# A nanobody against a plant SKP1-like protein

The surface covered by this nanobody was mostly helical, with a stretch of loop along one side. It offered leucines, isoleucines and phenylalanines for packing, interspersed with charged and polar groups. The target was an SKP1-like protein from the flowering plant group Pentapetalae.

Target sequence: MSSADASQKIIVLKSSDGETFDVEESVALESQTIKHMIEDNCADTTIPLPNVTSRILAKVIEYCKKHVEAASKVTSDGGMCSSDKVVDDELKAFDTEFVKVDQGTLFDLILAANYLNIKSLLDLTCQTVADMIKGKTPEEIRKTFNIKNDFSPEEEEEVRRENAWAFE

Starting nanobody: QVQLQESGGGLVQAGGSLRLSCKASGIIVSDNINTWYRQAPGKERELVALIFPDGGTLTVDSVKGRFTISRDNVQNTVYLEMNNLKPEDTAVYYCNAIQLHQLRDYWGQGTQVTVSS

Computed backbone of the complex, before any changes:
Amino acid sequence: MSSADASQKIIVLKSSDGETFDVEESVALESQTIKHMIEDNCADTTIPLPNVTSRILAKVIEYCKKHVEAASKVTSDGGMCSSDKVVDDELKAFDTEFVKVDQGTLFDLILAANYLNIKSLLDLTCQTVADMIKGKTPEEIRKTFNIKNDFSPEEEEEVRRENAWAFE
Amino acid sequence: QVQLQESGGGLVQAGGSLRLSCKASGIIVSDNINTWYRQAPGKERELVALIFPDGGTLTVDSVKGRFTISRDNVQNTVYLEMNNLKPEDTAVYYCNAIQLHQLRDYWGQGTQVTVSS
């Protein structure tokens, strides 16, 4: 298939912990950050993603693949019909299941989606957190997300080191 | 050291407006969930509004349409624009940031807003 051959270019992504992922260009282009790297001719080799672990990148790629597949089905059908509603419902079910993760993973997905500029994923994960926060006191939120109020001196040094670029 | 510093509070007549600012240092506001809370005398601290990294916001019903949370990523500052203020809005307003990667939060010292009738 000539059109399918045109979409078979493979983009190689490298996570912060060194694992590589081969993804179709259409999947990679769901990230505006990666899209800009491709447009700047940075994609002739491996694209490093120093802020995304392999565990999180795998989940991001899964999300992007599902959404690209859904968009392809709508385009192939050529219009709004009952099959478009079925595809939309299946995608909503996927998204609902996708965010059934622990809060640490959910936060990591927010950070990854923000870094990679994947608006739909960022919106999905942020809305999930908003639903968990709604109507709660600060104490309830801390309990829900296991958030500490105070840091030890050692923890303060770690935060300062990790945020060194923010200090003047 | 991470610091959040509120400013912009004060005394205002009912129907008036104020803009609160929360300037952050030591963290990046666009990577956090940033929140305004308020505490009236004798009451629990309550959520007013929050903003997510995607720019999405949540505003509680009691202030919906009157208060707007926003963020300036260049200034590293979160704002609360308060319009059509009512005496029941009188409280100490606190900004809070939940730092997503470290699962930690930070609080400002609070700024007093007093709305006279």

Residues are numbered sequentially along each chain, not by an antibody scheme. All structures and outcomes here were computed from models of the interface, not measured.

## CDR3 and CDR1

The first substitution, D105F, replaced a CDR3 aspartate that formed a salt bridge with target Arg142 and lay against Ile147. Compared with the starting design, it produced looser predicted binding. The variant could not be placed reliably on the target, so its contacts offered no explanation.

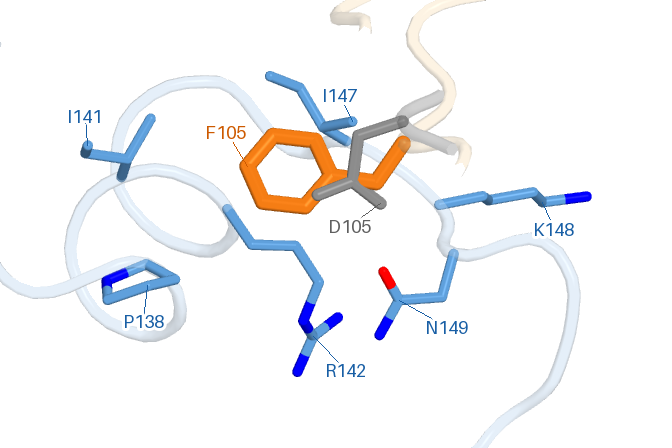
D105F near target Pro138, Arg142 and Ile147, with the old side chain gray, the new one orange and target residues blue. Here and below, any dashes link polar atoms that lie close in one sampled model; the text counts only contacts that most of the models share.

Next came I98N and R104K, where the original CDR3 residues touched target Ile147 and Phe151, respectively. The pair hurt predicted binding, and the binding mode was uncertain. A polar asparagine may have suited Ile147 poorly, but neither substitution was tested alone.

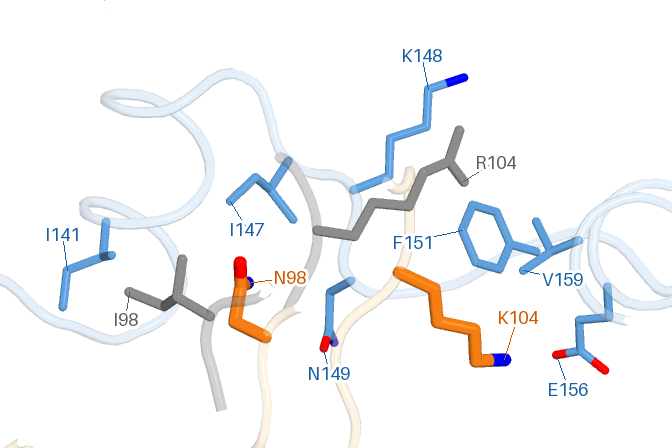
I98N and R104K near target Ile147, Lys148 and Phe151.

In CDR1, Asp31 hydrogen-bonded to target Asn114, while His101 in CDR3 rested on target Leu111. Once D31Y and H101A were introduced, the modelled interaction weakened. With no dependable pose, the cause remained open.

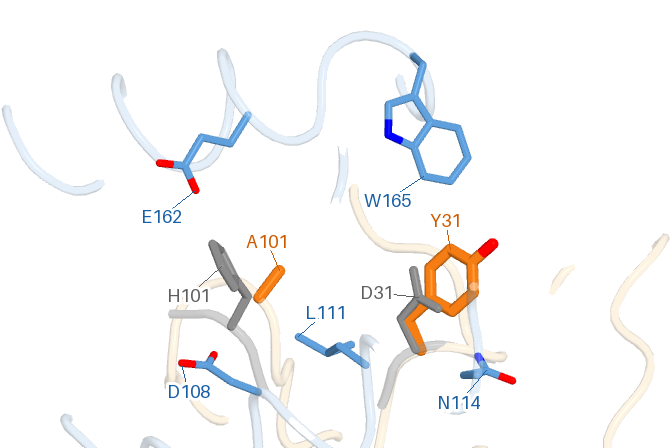
D31Y and H101A, overlaid on the earlier design's pose, near target Leu111 and Asn114.

L100V shortened a leucine nestled against target Phe107, Ile110 and Leu111, and D105Y replaced the partner of target Arg142. Together they gave looser predicted binding than the starting design. The placement was again uncertain, though valine may have lacked the reach for that hydrophobic patch.

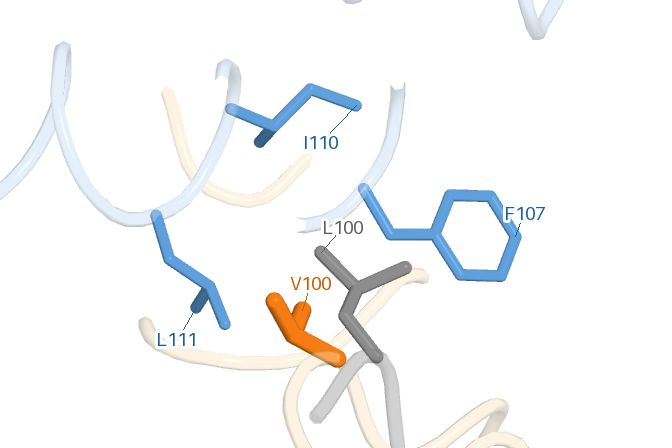
L100V, overlaid on the earlier design's pose, near target Phe107, Ile110 and Leu111.

## The CDR2 edge

Consider D54N. The binder's Asp54 lay against target Leu122 and Cys126, close to the negative charge of Asp123. This substitution helped predicted binding greatly and gave a new working design.

Asn54 kept the packing and formed a hydrogen bond to target Asp123. Asparagine is about the size of aspartate, but it is neutral and can donate hydrogen bonds, so it probably turned a repulsion into an attraction without disturbing the fit.

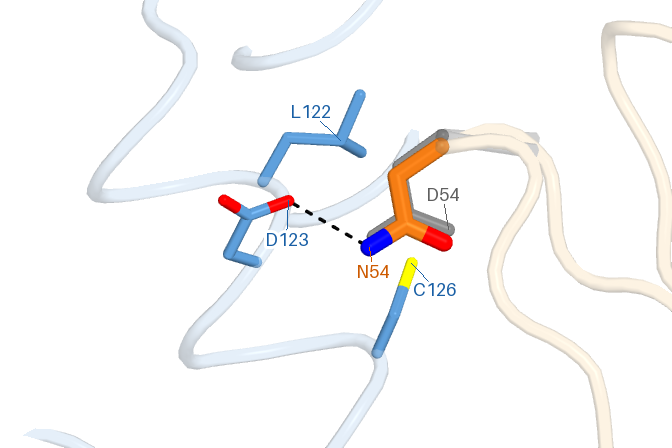
D54N beside target Leu122, Asp123 and Cys126.

## CDR3 and the hydrophobic face

In the working design, Leu103 touched target Phe107 and made a backbone hydrogen bond with Lys148, while Asp105 still paired with target Arg142 and touched Ile147. With L103K and D105F introduced, the predicted interaction strengthened, and both were carried forward.

Lys103 preserved the leucine's contacts. Phe105 gave up the salt bridge but spread across target Pro138, Ile141, Arg142 and Ile147, adding a backbone hydrogen bond to Lys148. That packing may have helped, but D105F alone had fared worse in the starting design, so its value seemed to depend on Asn54, Lys103 or both.

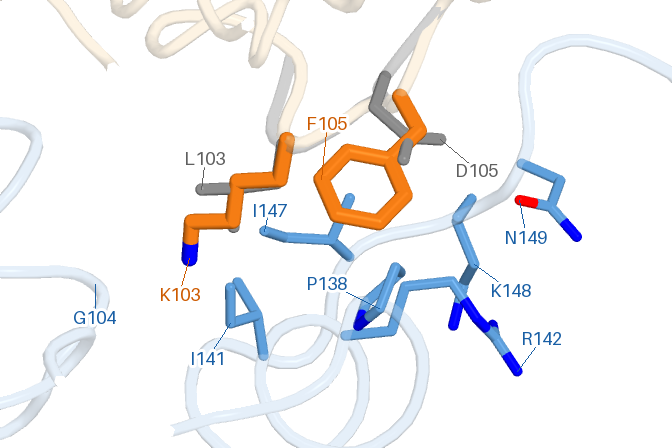
L103K and D105F, with the old binder overlaid on the new pose, near target Pro138, Arg142, Ile147 and Lys148.

L58D replaced a CDR2 leucine touching target Ala130 and Lys134, and I98L reshaped a residue by then contacting target Phe107 and Ile147. The pair produced tighter predicted binding, and both joined the working design.

Asp58 had no consistent partner, Leu98 retained only target Ile147, and the binder's Pro53 gained contact with target Cys126. These changes did not clearly account for the improvement.

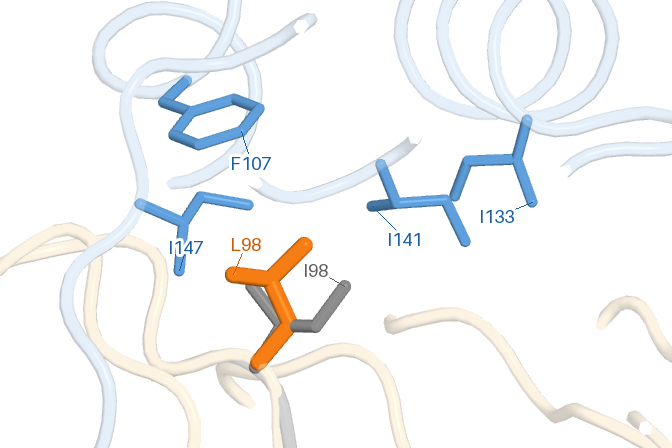
I98L near target Phe107, Ile141 and Ile147.

Now take L100Q, at the leucine covering target Phe107, Ile110 and Leu111. It hurt predicted binding severely and was dropped. Gln100 touched only Phe107, the binder shifted, and its Lys103 lost contact with that same ring. A polar amide was probably a poor cover for such a greasy patch.

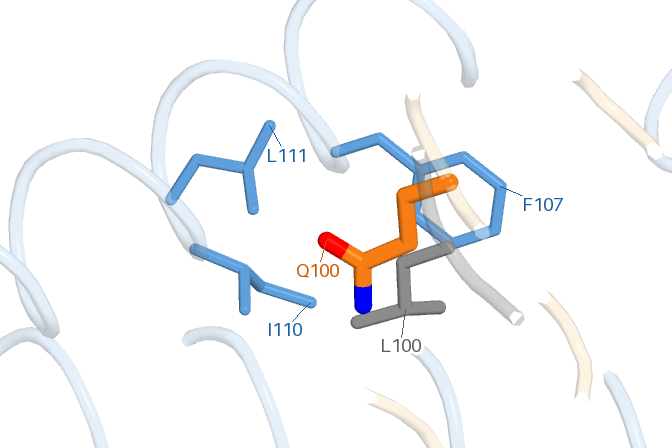
L100Q beside target Phe107, Ile110 and Leu111.

L98Y put a large ring where leucine had rested on target Ile147. Once it was introduced, the modelled interaction weakened sharply, so Leu98 stayed.

Tyr98 reached target Phe107 and Phe145 as well as Ile147, and the binder's His101 picked up target Leu111. However, the pose moved, Lys103 lost its backbone bond to target Lys148, and Phe105 left target Pro138. The ring likely made room for itself at its neighbors' expense.

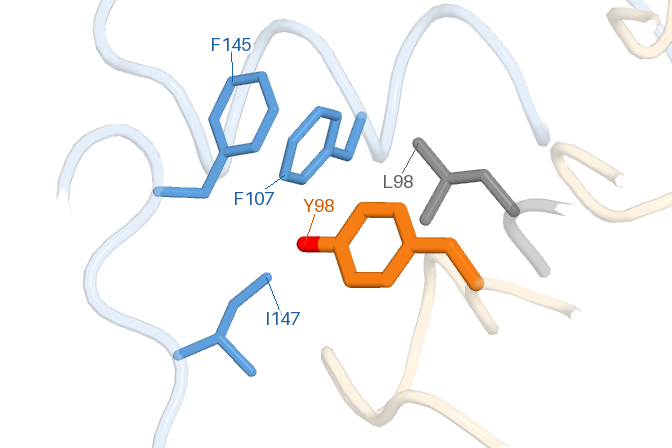
L98Y among target Phe107, Phe145 and Ile147.

## Across the CDR loops

L50N altered a leucine that only grazed target Ile133. Alongside it, F105N removed the ring lying across target Pro138, Ile141, Arg142, Ile147 and Asn149, at a position backbone-bonded to Lys148. Predicted binding was about equivalent, and the working design stayed as it was.

Asn50 remained marginal, and Asn105 touched only target Ile147. New packing of the binder's Ile33 on target Ile133 may have compensated.

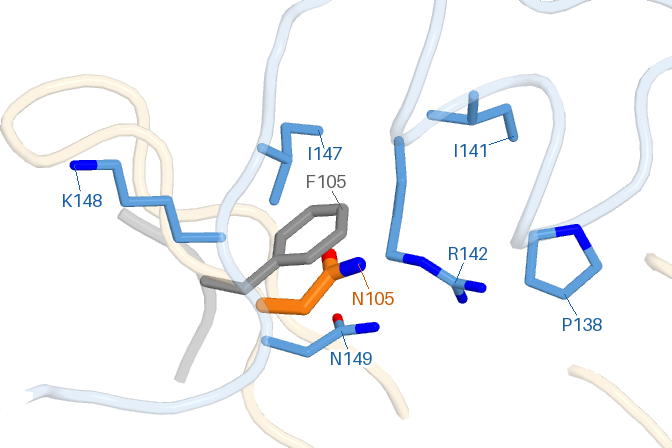
F105N near target Pro138, Ile141, Arg142 and Ile147.

Then came D31L and K103R. Asp31 hydrogen-bonded to target Asn114, while Lys103 touched target Phe107 and bonded to the Lys148 backbone. The pair hardly changed predicted binding and was not kept.

Arg103 reproduced the lysine's contacts. Leu31 lay against target Leu111, while the bonds to Asn114 from binder positions 30 and 31 disappeared, suggesting a roughly even trade of hydrogen bonding for packing.

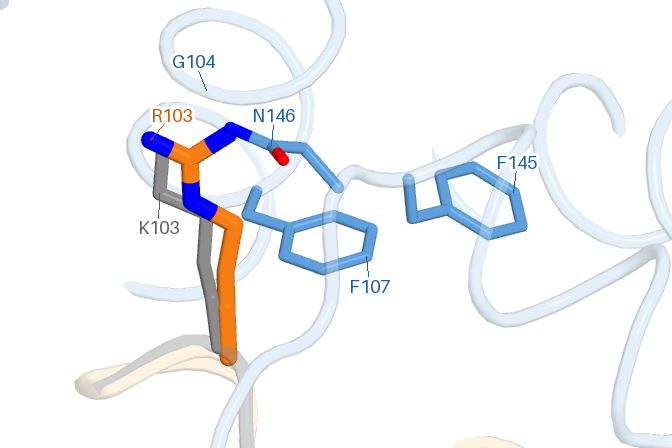
K103R near target Gly104, Phe107 and Phe145.

F52Y added a hydroxyl to the CDR2 ring covering target Cys126, Val129 and Ala130, and F105I replaced the ring between target Pro138 and Asn149. With both introduced, the modelled interaction persisted largely unaltered, and neither was adopted.

Tyr52 lost target Val129, Ile105 held only target Ile147, and Lys103 lost its backbone bond. Possibly offsetting this, the binder's Ile33 met target Val129 and Ile133, and its Asp31 met target Leu111.

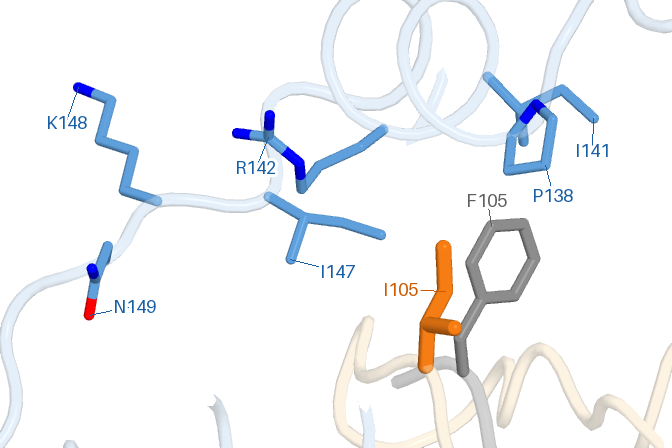
F105I near target Pro138, Arg142, Ile147 and Lys148.

Y106R changed a tyrosine that just brushed target Asp150. It produced predicted binding similar to the working design's and was set aside. Arg106 skimmed target Asp150 and Phe151, and the binder's Arg104 gained a hydrogen bond to the Asp150 backbone. Position 106 seemed too peripheral to matter much.

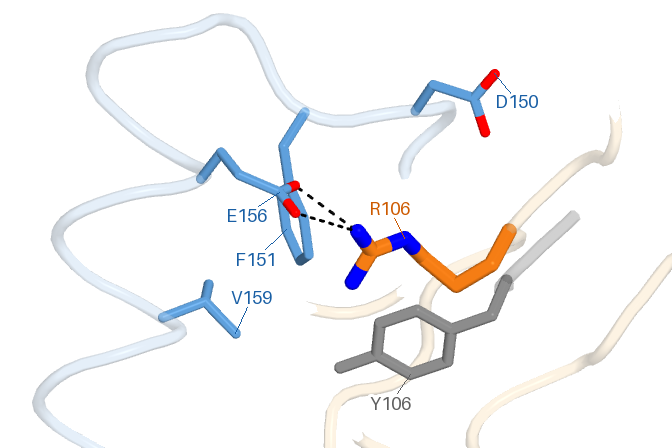
Y106R near target Asp150 and Phe151.

Consider F52L with L100T, shrinking the side chains on target Cys126, Val129 and Ala130 and on target Phe107, Ile110 and Leu111, respectively. This hurt predicted binding, and both were discarded.

Leu52 lost target Val129, and Thr100 made only glancing contact with target Phe107 and Leu111. In the shifted pose, Asp58 formed a salt bridge with target Lys134, apparently too little to repay the lost packing.

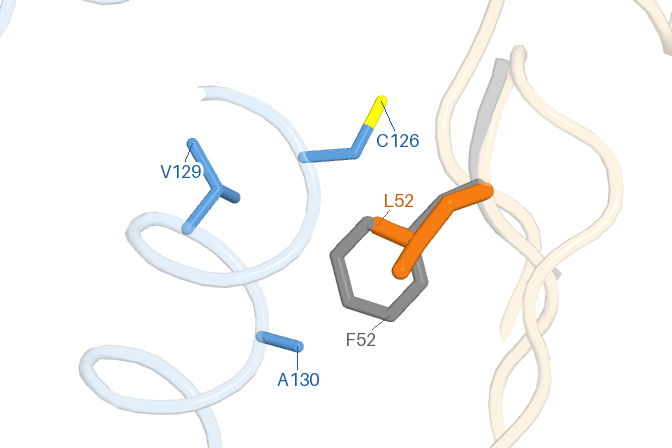
F52L beside target Cys126, Val129 and Ala130.

F52R and F105D put charges in place of the rings covering the target's Val129 and Pro138 patches. Once they were introduced, the predicted interaction weakened greatly, and the working design was retained.

Arg52 left target Val129 and hydrogen-bonded to Gln127, while Asp105 restored the salt bridge to target Arg142. The binder shifted and gained some packing elsewhere, but lost its bonds to target Asn114 and the contact of Leu100 with target Leu111. Charged groups may have pulled it out of register, though their separate effects were unresolved.

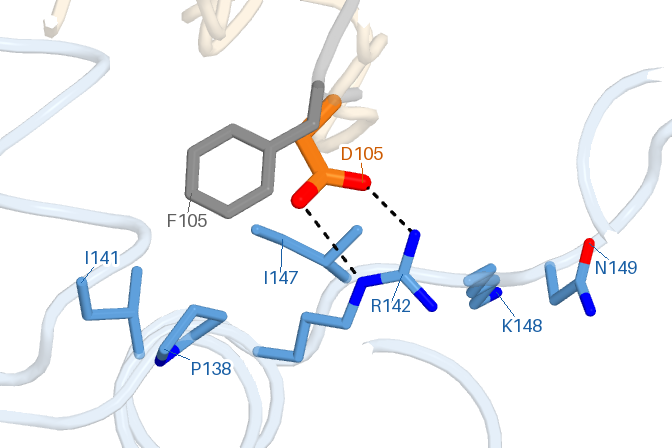
F105D near target Pro138, Arg142 and Ile147.

## The whole interface

The best design carried D54N, L58D, I98L, L103K and D105F. It had a confidently modelled interface and far better predicted binding than the start.

Final nanobody: QVQLQESGGGLVQAGGSLRLSCKASGIIVSDNINTWYRQAPGKERELVALIFPNGGTDTVDSVKGRFTISRDNVQNTVYLEMNNLKPEDTAVYYCNALQLHQKRFYWGQGTQVTVSS

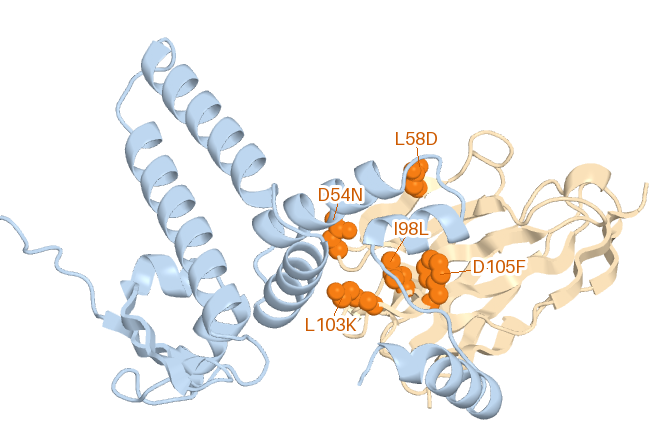
The final complex, with the target pale blue, the binder pale orange and side chains that differ from the start as orange spheres.

The predictions favored a neutral hydrogen-bond donor at binder position 54, facing target Asp123, which was the clearest single gain. They also favored leucine at 100 over target Phe107, Ile110 and Leu111, a moderately sized aliphatic residue at 98 against target Ile147, and an aromatic ring at 52 over target Cys126 and Ala130.

Lysine or arginine at binder position 103 lay against target Phe107, with the backbone bonded to Lys148. Phenylalanine at 105 packed broadly around target Pro138 and Ile147, although asparagine and isoleucine were tolerated in paired substitutions. Binder positions 50 and 106 appeared permissive.

The models argued against a negative charge at 54, a bulky ring at 98, and a polar or shorter side chain at 100. They also disfavored charging 52 and 105 together, even with a salt bridge to show for it.